The target, a nitrate/nitrite response regulator: MALRCLLVDDSARFLQAARALLEREGLVVDIALTGADALRRAGTFRPDVVLVDIDLGDESGFELARRLDEHRFDDQAGASGPWIILVSTHQREDFEELIADSPALGFLAKSSLSASAVHELLHATGGQA

The starting binder, an 83-residue minibinder: SNNVDENGLTKEEQVIVRILHALRIFEMKVGNAIRKLKKALEAYEKGEGKPLEEIVKKFKGDLKKADEKKVYKIEEALEILNQ

Computed backbone of the complex, before any changes:
């Protein structure tokens, strides 16, 4: 079963490149340029995982992660929403406390983005179906 | 100087990019501290939260942490531009 991944970033160029990479590696991928679009697409695309860039221009990826987490509880009791992974061009140590305060499962540097990296984070937390 | 990095940026442009990145990180950390403060105060009003003294202490600590590494990196970058 192919993992469904929603990518959220304010760079169209990055989204096109990352989508191509992840689709080539077997994921089903959708993209969003803004937090508002990501919230809508989370409902229609129904991703297993959402990769959220920490820096979305005028808004914070940490704030979007919280909103995504809140929406999955509103759907129905017992249903789990998507896992959330934060991505950034910056290193993890700059954001350790922010990541810990967020509902995200983990963090990936954009340079390390791959289908295997996503699967490893999901597997490490017992996110298997 | 005339040297450029792998992205075509001069030394001055690289320093400016570093400053902009550091400022963005600082904004995110301060914003998160404010969000936590608001949430803690809302819980306090409902009788569910921690004492006000503890809430204020946490917020001050969060602000101090937000500034620790950025001030040093920003000052270092500005020194390079000022030479």
């Amino acid at each position: 079963m192919a993992l469904r991944c929603l990518l959220v970033d304010d760079s169209a160029r990055f989204l096109q490149a990352a989508r191509a990479l992840l689709e080539r590696e077997g994921l089903v991928v959708d993209i969003a340029l803004t937090g508002a679009d990501a919230l809508r697409r989370a409902g229609t695309f129904r991703p297993d995982v959402v990769l959220v860039d920490i820096d979305l221009g005028d808004e914070s990826g940490f704030e979007l992660a919280r909103r995504l987490d809140e929406h999955r509880f509103d759907d129905q009791a017992g249903a789990s929403g998507p896992w959330i992974i934060l991505v950034s061009t910056h290193q993890r140590e700059d954001f350790e406390e922010l990541i810990a305060d967020s509902p995200a499962l983990g963090f990936l540097a954009k340079s390390s983005l791959s289908a295997s990296a996503v699967h490893e984070l999901l597997h490490a937390t017992g996110g298997q179906a | 100087s005339n040297n450029v990095d792998e992205n075509g940026l001069t030394k001055e442009e690289q320093v400016i990019v570093r400053i902009l990145h550091a400022l963005r990180i600082f904004e995110m950390k301060v914003g998160n501290a404010i969000r936590k403060l608001k949430k803690a105060l809302e819980a306090y009003e409902k009788g569910e939260g921690k004492p006000l003294e503890e809430i204020v202490k946490k917020f001050k600590g969060d602000l101090k942490k937000a500034d620790e590494k950025k001030v040093y990196k920003i000052e270092e970058a500005l020194e390079i531009l000022n030479q």

The site on the target has a hydrophobic middle formed by Ile54, Phe62, Phe95 and Leu98. Its rim is mostly acidic (Asp55, Glu59, Glu63, Asp94, Glu97 and Asp101) and also includes Ser60, Arg66 and His90. The binder lays its first helix across this surface, while its second helix passes the target's Glu97. All structures and outcomes here are computed predictions, untested by experiment. Each candidate is made from, and compared with, the best design so far, called the reference.

The first candidate carries V4L, in a loop, and K69F, on the second helix. Neither old residue has a steady contact with the target. Following these replacements, the binder is predicted to bind far more tightly, and it becomes the reference. Phe69 rests against the target's Asp94, and the binder's His21 gains a hydrogen bond to the target's His90. Leu4 makes no lasting contact, so Phe69 is the likelier contributor, though the two are not tested apart.

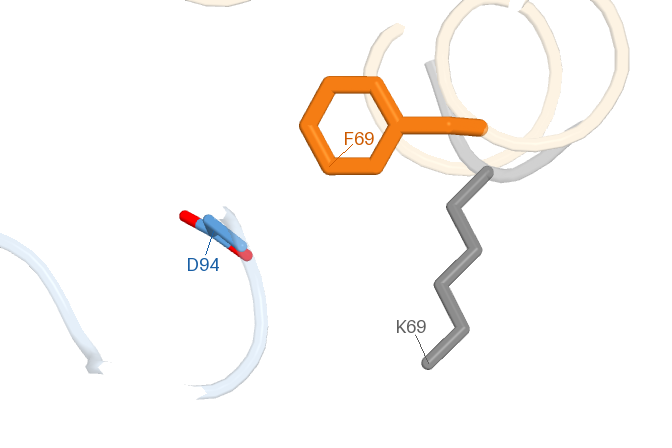
K69F beside the target's Asp94, with the old side chain gray, the new one orange and target residues blue. Only one of the repeated predictions is pictured each time, with dashes for its possible hydrogen bonds; a bond that most other predictions lack is treated as absent in the text.

H21T and I25D both alter the first helix, where His21 hydrogen-bonds to the target's His90 and Ile25 lies against its Asp94 and Phe95. The predicted effect on binding, judged against the reference, is a large reduction. The candidate cannot be placed reliably on the target. Plausibly, aspartate is repelled by Asp94 and threonine is too short to reach His90.

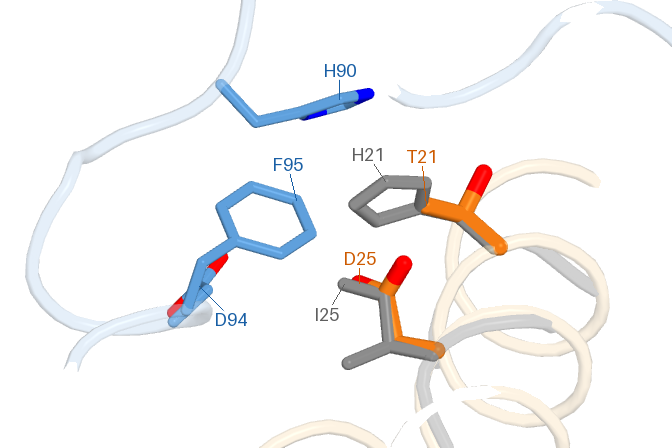
H21T and I25D, overlaid on the reference pose, with the target's His90, Asp94 and Phe95.

K29L replaces a first-helix lysine that touches the target's Leu98 and hydrogen-bonds to its Asp94 backbone, and D62Y removes a second-helix acid near the target's Glu97. Against the reference, predicted binding is about equivalent, and neither replacement is kept. Leu29 still meets Leu98, while Tyr62 only grazes Glu97. Relief of charge repulsion may offset the lost hydrogen bond, or both may matter little.

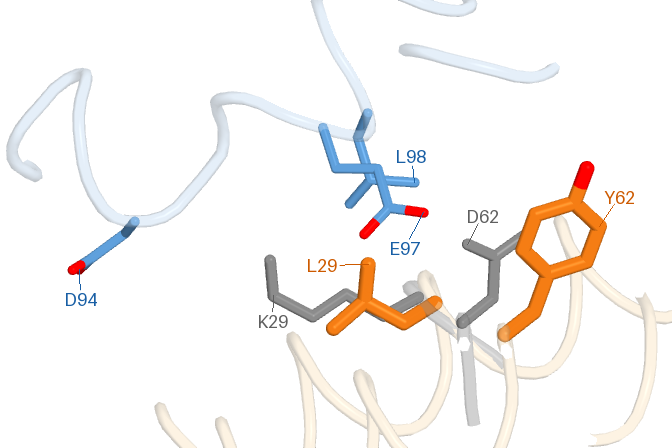
K29L and D62Y with the target's Asp94, Glu97 and Leu98.

K29E reverses the charge of that same lysine, and R35G removes a first-helix arginine lying against the target's like-charged Arg66. So changed, the binder is expected to bind far less readily. No dependable bound arrangement emerges. Glutamate would face an acidic rim and glycine tends to loosen a helix, so either could be responsible.

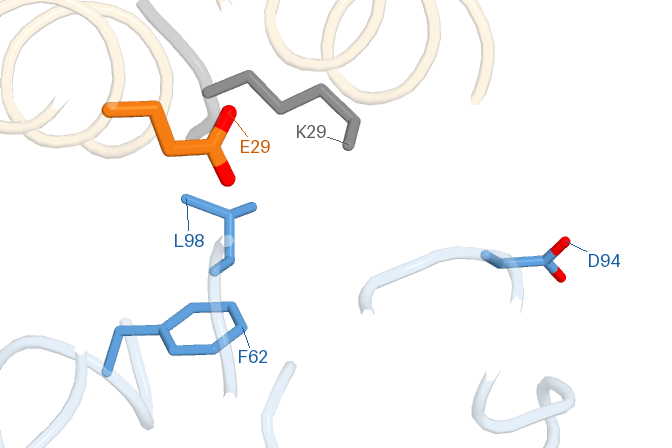
K29E with the target's Phe62, Asp94 and Leu98.

Next come R24V and I25N. On the first helix, Arg24 forms a salt bridge with the target's Asp55 and a hydrogen bond to its Gly57 backbone, while Ile25 covers its Asp94 and Phe95. Predicted affinity after these replacements is greatly reduced, and the binder's position becomes uncertain. Valine can make neither of the arginine's polar links, and asparagine is probably too polar a partner for Phe95.

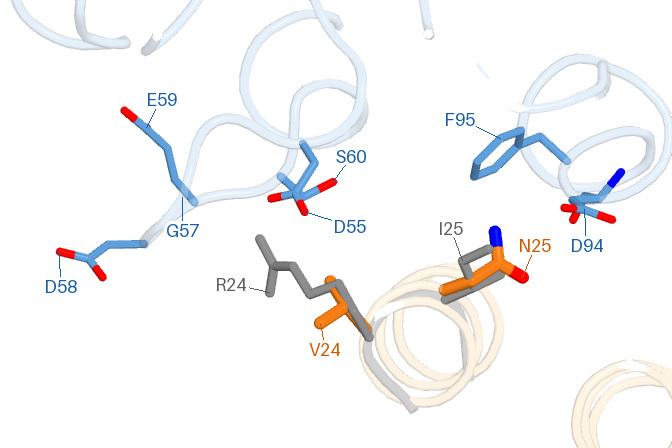
R24V and I25N, overlaid on the reference pose, with the target's Asp55, Gly57, Asp94 and Phe95.

R24Y and K73N each replace a salt-bridging residue: Arg24 pairs with the target's Asp55, and Lys73, on the second helix, with its Asp94. Here the replacements sharply lower predicted binding. The model gives no trustworthy placement, but the likely cost is the loss of positive charges that match the acidic rim.

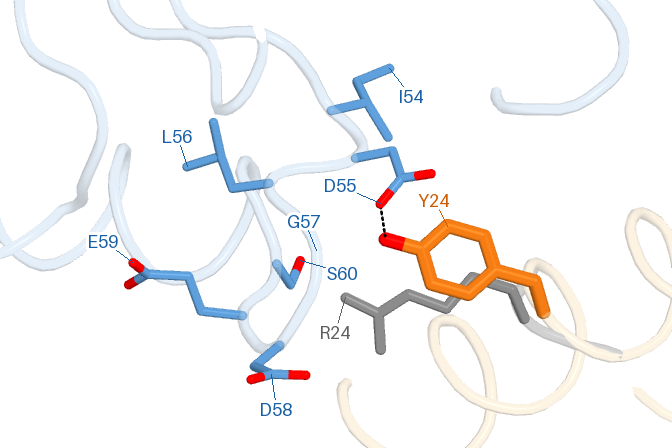
R24Y beside the target's loop from Ile54 to Ser60.

G31K adds a side chain at a first-helix position with no steady contact, and K65R replaces a second-helix lysine that only brushes the target's Glu97. With these replacements the binder is expected to bind more tightly, and both enter the reference. Arg65 forms a salt bridge with Glu97, Lys31 just reaches the target's Glu63, and the binder's Met28 now also touches the target's Ser60. Better charge pairing may explain the gain, as may a steadier helix without glycine.

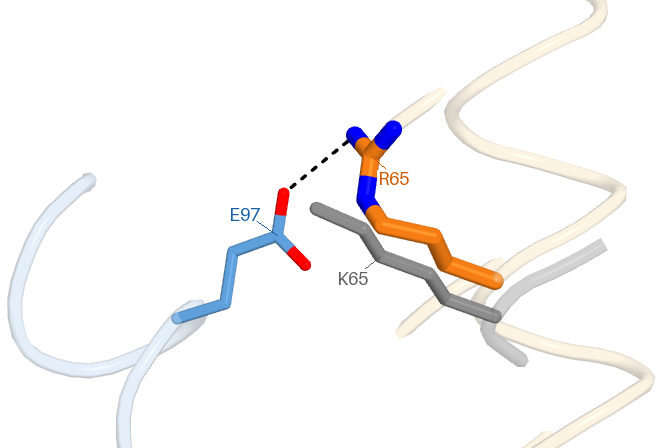
K65R with the target's Glu97.

H21Y is paired with K36S. In the new reference, His21 hydrogen-bonds to the target's His90 and Asp94, and Lys36, further along the first helix, forms a salt bridge with its Asp101. The computed effect on binding is a large reduction. Tyr21 touches the target's His90 and Phe95 and keeps the bond to Asp94, but not the bond to His90. Ser36 has no steady partner, and the binder's Ile25 loses contact with Asp94. The missing hydrogen bond and salt bridge could both contribute.

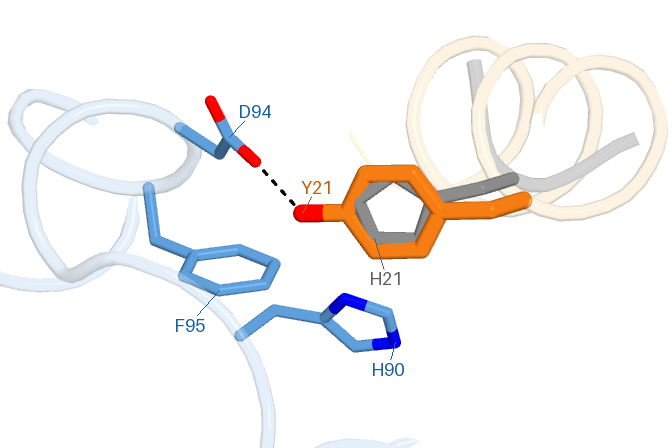
H21Y with the target's His90, Asp94 and Phe95.

K29M changes the lysine resting on the target's Leu98, and R65H the arginine paired with its Glu97. Compared with the reference, modelled binding is far weaker, with no settled position on the target. Since leucine at binder position 29 is tolerated alongside D62Y, suspicion falls on losing Arg65, or on losing both positive charges at once.

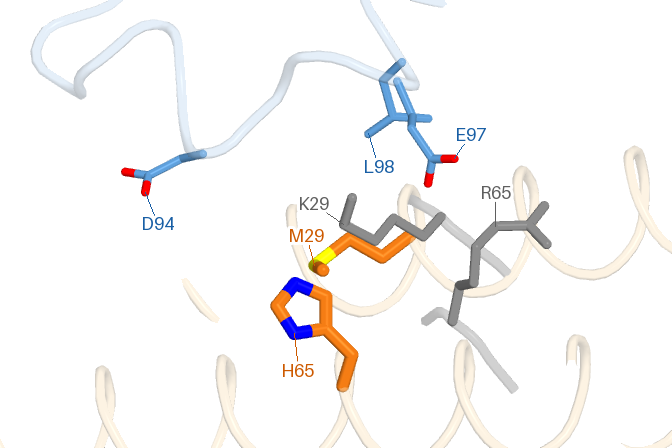
K29M and R65H with the target's Asp94, Glu97 and Leu98.

H21L removes the histidine bonded to the target's His90 and Asp94. With it, N32Y replaces a first-helix asparagine that touches the target's Leu98 and hydrogen-bonds to its Asp101. The binder is now predicted to engage the target far less readily, and its contacts cannot be read with confidence. Leucine's side chain cannot form hydrogen bonds, and tyrosine may be too large for the asparagine's place.

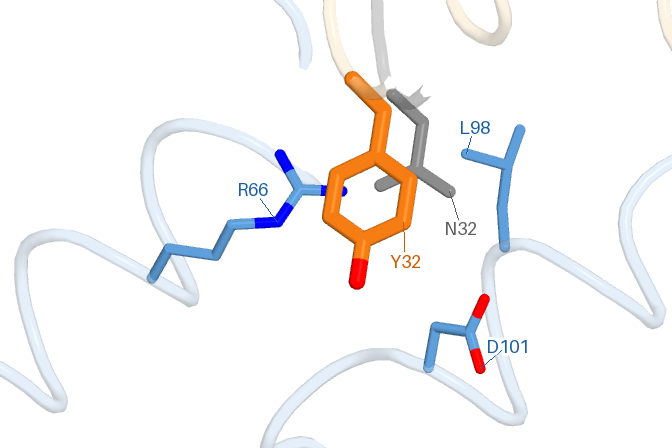
N32Y with the target's Arg66, Leu98 and Asp101.

N32Y appears again, this time with R65H, so the contacts in play are those to the target's Leu98, Asp101 and Glu97. Expected affinity after this pairing is greatly reduced, again without a reliable placement. Each replacement has now appeared in two unfavorable candidates, which casts doubt on both without isolating either.

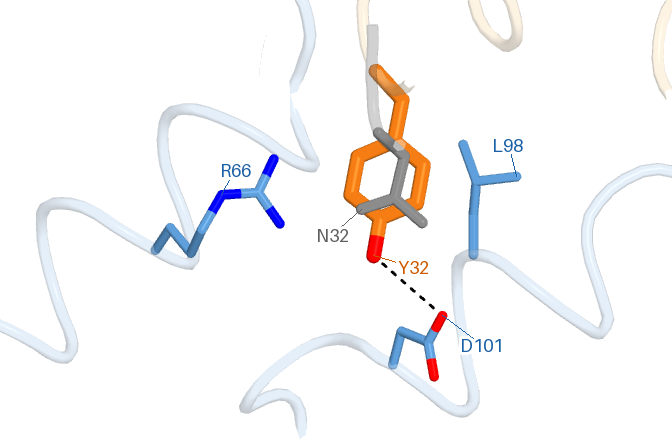
N32Y, from the candidate that also carries R65H, near the target's Arg66, Leu98 and Asp101.

I25R and K29R put arginines where Ile25 meets the target's Asp94 and Phe95 and Lys29 meets its Leu98. Here the replacements lower computed binding steeply, leaving no well-defined complex. Positive charge apparently does not help everywhere on this acidic site: a long, charged side chain probably fits poorly against Phe95.

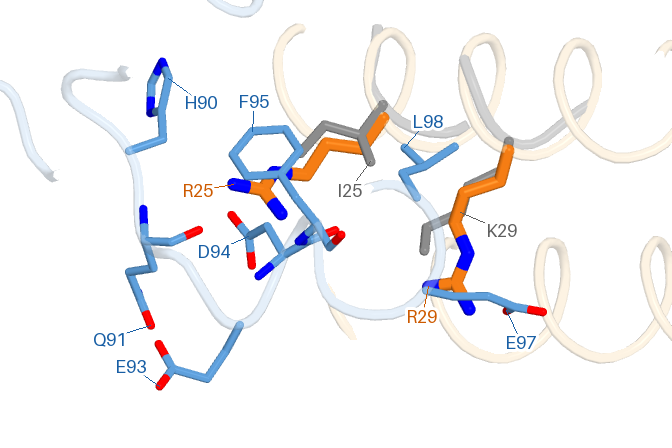
I25R and K29R, overlaid on the reference pose, with the target's Asp94, Phe95, Glu97 and Leu98.

H21Q and R35Q put glutamine in place of the histidine bonded to the target's His90 and Asp94 and the arginine beside its Arg66. Following these replacements, the binder is predicted to bind far less tightly. Gln21 touches His90 but makes neither hydrogen bond, Gln35 stays against Arg66, and the binder's Arg24 settles onto the target's Gly57. Any relief of repulsion at Arg66 seems to be outweighed, perhaps by the lost bonds.

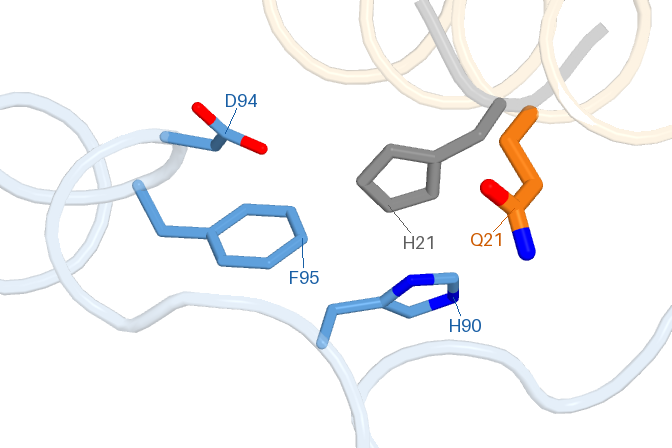
H21Q with the target's His90, Asp94 and Phe95.

M28E comes with R35L. Met28 reaches from the first helix to the target's Ile54, Asp55, Ser60 and Phe62, while Arg35 adjoins its Arg66. Judged against the reference, the predicted effect is a large reduction in binding. Glu28 hydrogen-bonds to Ser60 and touches the target's Phe62 and Leu98 but leaves Ile54 and Asp55, and Leu35 remains on Arg66. A carboxylate is likely costly in a hydrophobic patch ringed by acids.

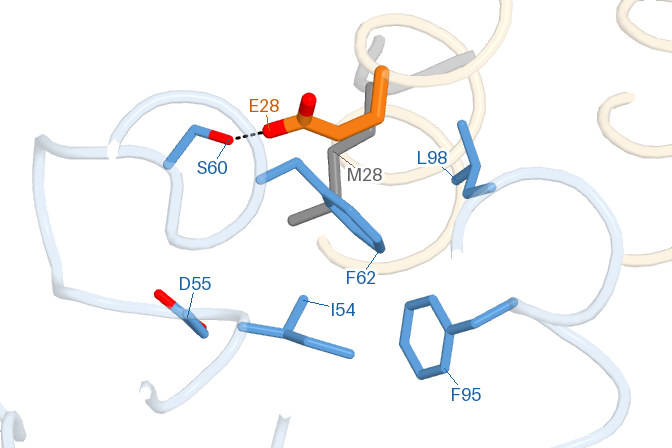
M28E with the target's Ile54, Asp55, Ser60, Phe62 and Leu98.

I25V trims the side chain lying on the target's Asp94 and Phe95, and K60Q changes a second-helix lysine with no steady contact. Against the reference, predicted binding is stronger, and both are carried forward. Val25 touches only Phe95, and Gln60 has no lasting partner. The binder's His21 gains contact with Phe95, and its Arg24 adds a hydrogen bond to the target's Glu59 backbone. The smaller valine may let the helix seat more closely, though a contribution from K60Q cannot be excluded.

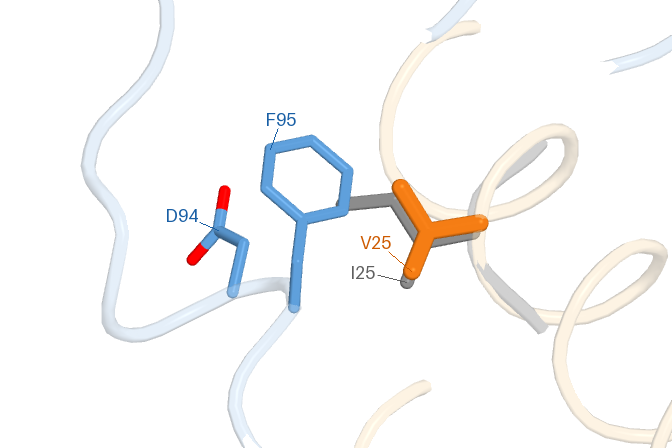
I25V with the target's Asp94 and Phe95.

H21F and F69R follow. His21 now bonds to the target's His90 and Asp94 and touches its Phe95, while Phe69 leans on Asp94. With this pair, the binder is expected to bind less readily. Phe21 keeps contact with His90 and Phe95 without hydrogen bonding, and Arg69 forms a salt bridge with Asp94. That bridge apparently does not make up for the histidine's bonds, the ring at position 69, or both.

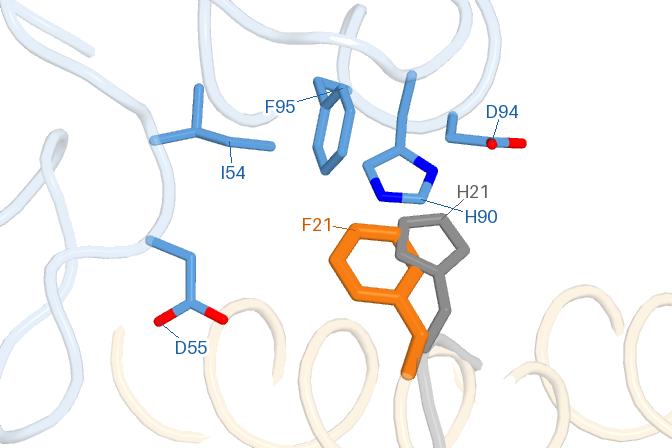
H21F with the target's His90, Asp94 and Phe95.

K31Y replaces a lysine that in this reference forms a salt bridge with the target's Glu63, and K58R changes a second-helix lysine that skims its Glu97. Modelled affinity after these replacements is greatly reduced. Tyr31 lies against Glu63, and Arg58 has no steady contact. The binder also shifts, taking His21 off the target's Phe95 and Met28 off its Ser60. Exchanging a charge pair for a bulky ring may unseat the helix.

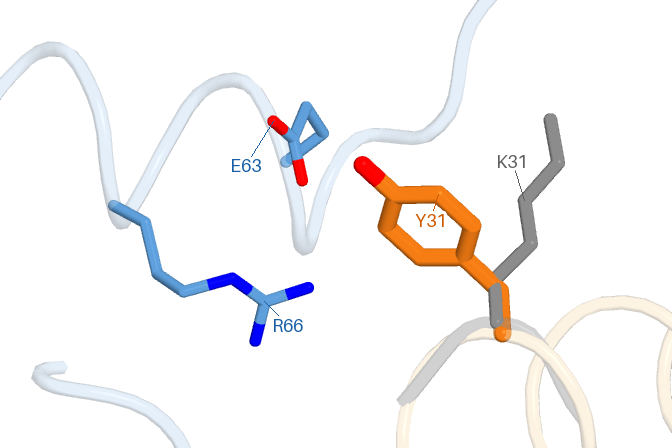
K31Y with the target's Glu63 and Arg66.

M28L and K31H change the methionine spanning the target's Ile54, Asp55, Ser60 and Phe62 and the lysine paired with its Glu63. Here the replacements lower predicted binding. Leu28 reaches only Phe62, His31 has no steady partner, and the binder's Arg24 no longer lies closely against Asp55. Branched leucine seems to lack methionine's reach, and the missing salt bridge may add to the loss.

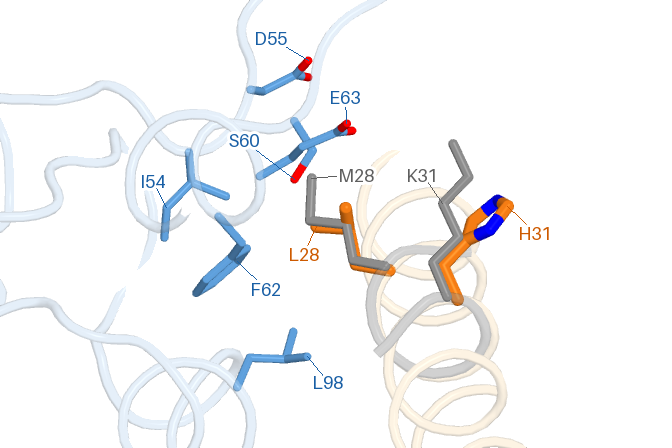
M28L and K31H with the target's Ile54, Asp55, Ser60, Phe62 and Glu63.

The best design overall carries V4L, I25V, G31K, K60Q, K65R and K69F. Its interface is modelled with confidence, and it is predicted to bind far better than the start.

Its sequence: SNNLDENGLTKEEQVIVRILHALRVFEMKVKNAIRKLKKALEAYEKGEGKPLEEIVKKFQGDLKRADEFKVYKIEEALEILNQ

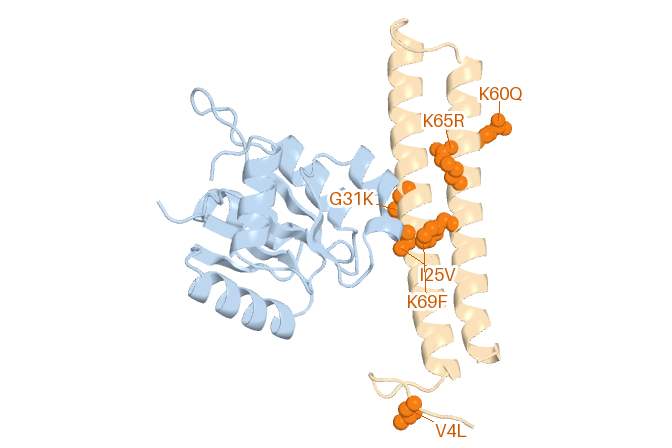
The final complex, with the target pale blue, the binder pale orange and side chains that differ from the start as orange spheres.

For this target, the predictions favor a helix with well-fitted hydrophobic side chains in the middle and positive ones facing the acidic rim. Because the replacements come in pairs, each position's preference is an inference. At the center, the favored choices are a long, flexible methionine at binder position 28, reaching the target's Ile54 and Phe62, and a small hydrophobic residue such as valine at 25, against its Phe95. On either side, histidine at 21 suits hydrogen bonding to the target's His90 and Asp94, and asparagine at 32 does the same for its Asp101.

Around these, the predictions favor the binder's Arg24, Lys31, Lys36, Arg65 and Lys73, paired respectively with the target's Asp55, Glu63, Asp101, Glu97 and Asp94, along with phenylalanine at binder position 69. Positions 29 and 62 show some latitude, accepting leucine and tyrosine together. The binder's Arg35 looks mismatched beside the target's Arg66, yet every candidate replacing it fares far worse, albeit always with another suspect change. The predictions argue against charged or polar residues at 25, acids at 28 or 29, bulky rings at 31 or 32, and giving up the hydrogen bonds of His21 or the salt bridges to the rim.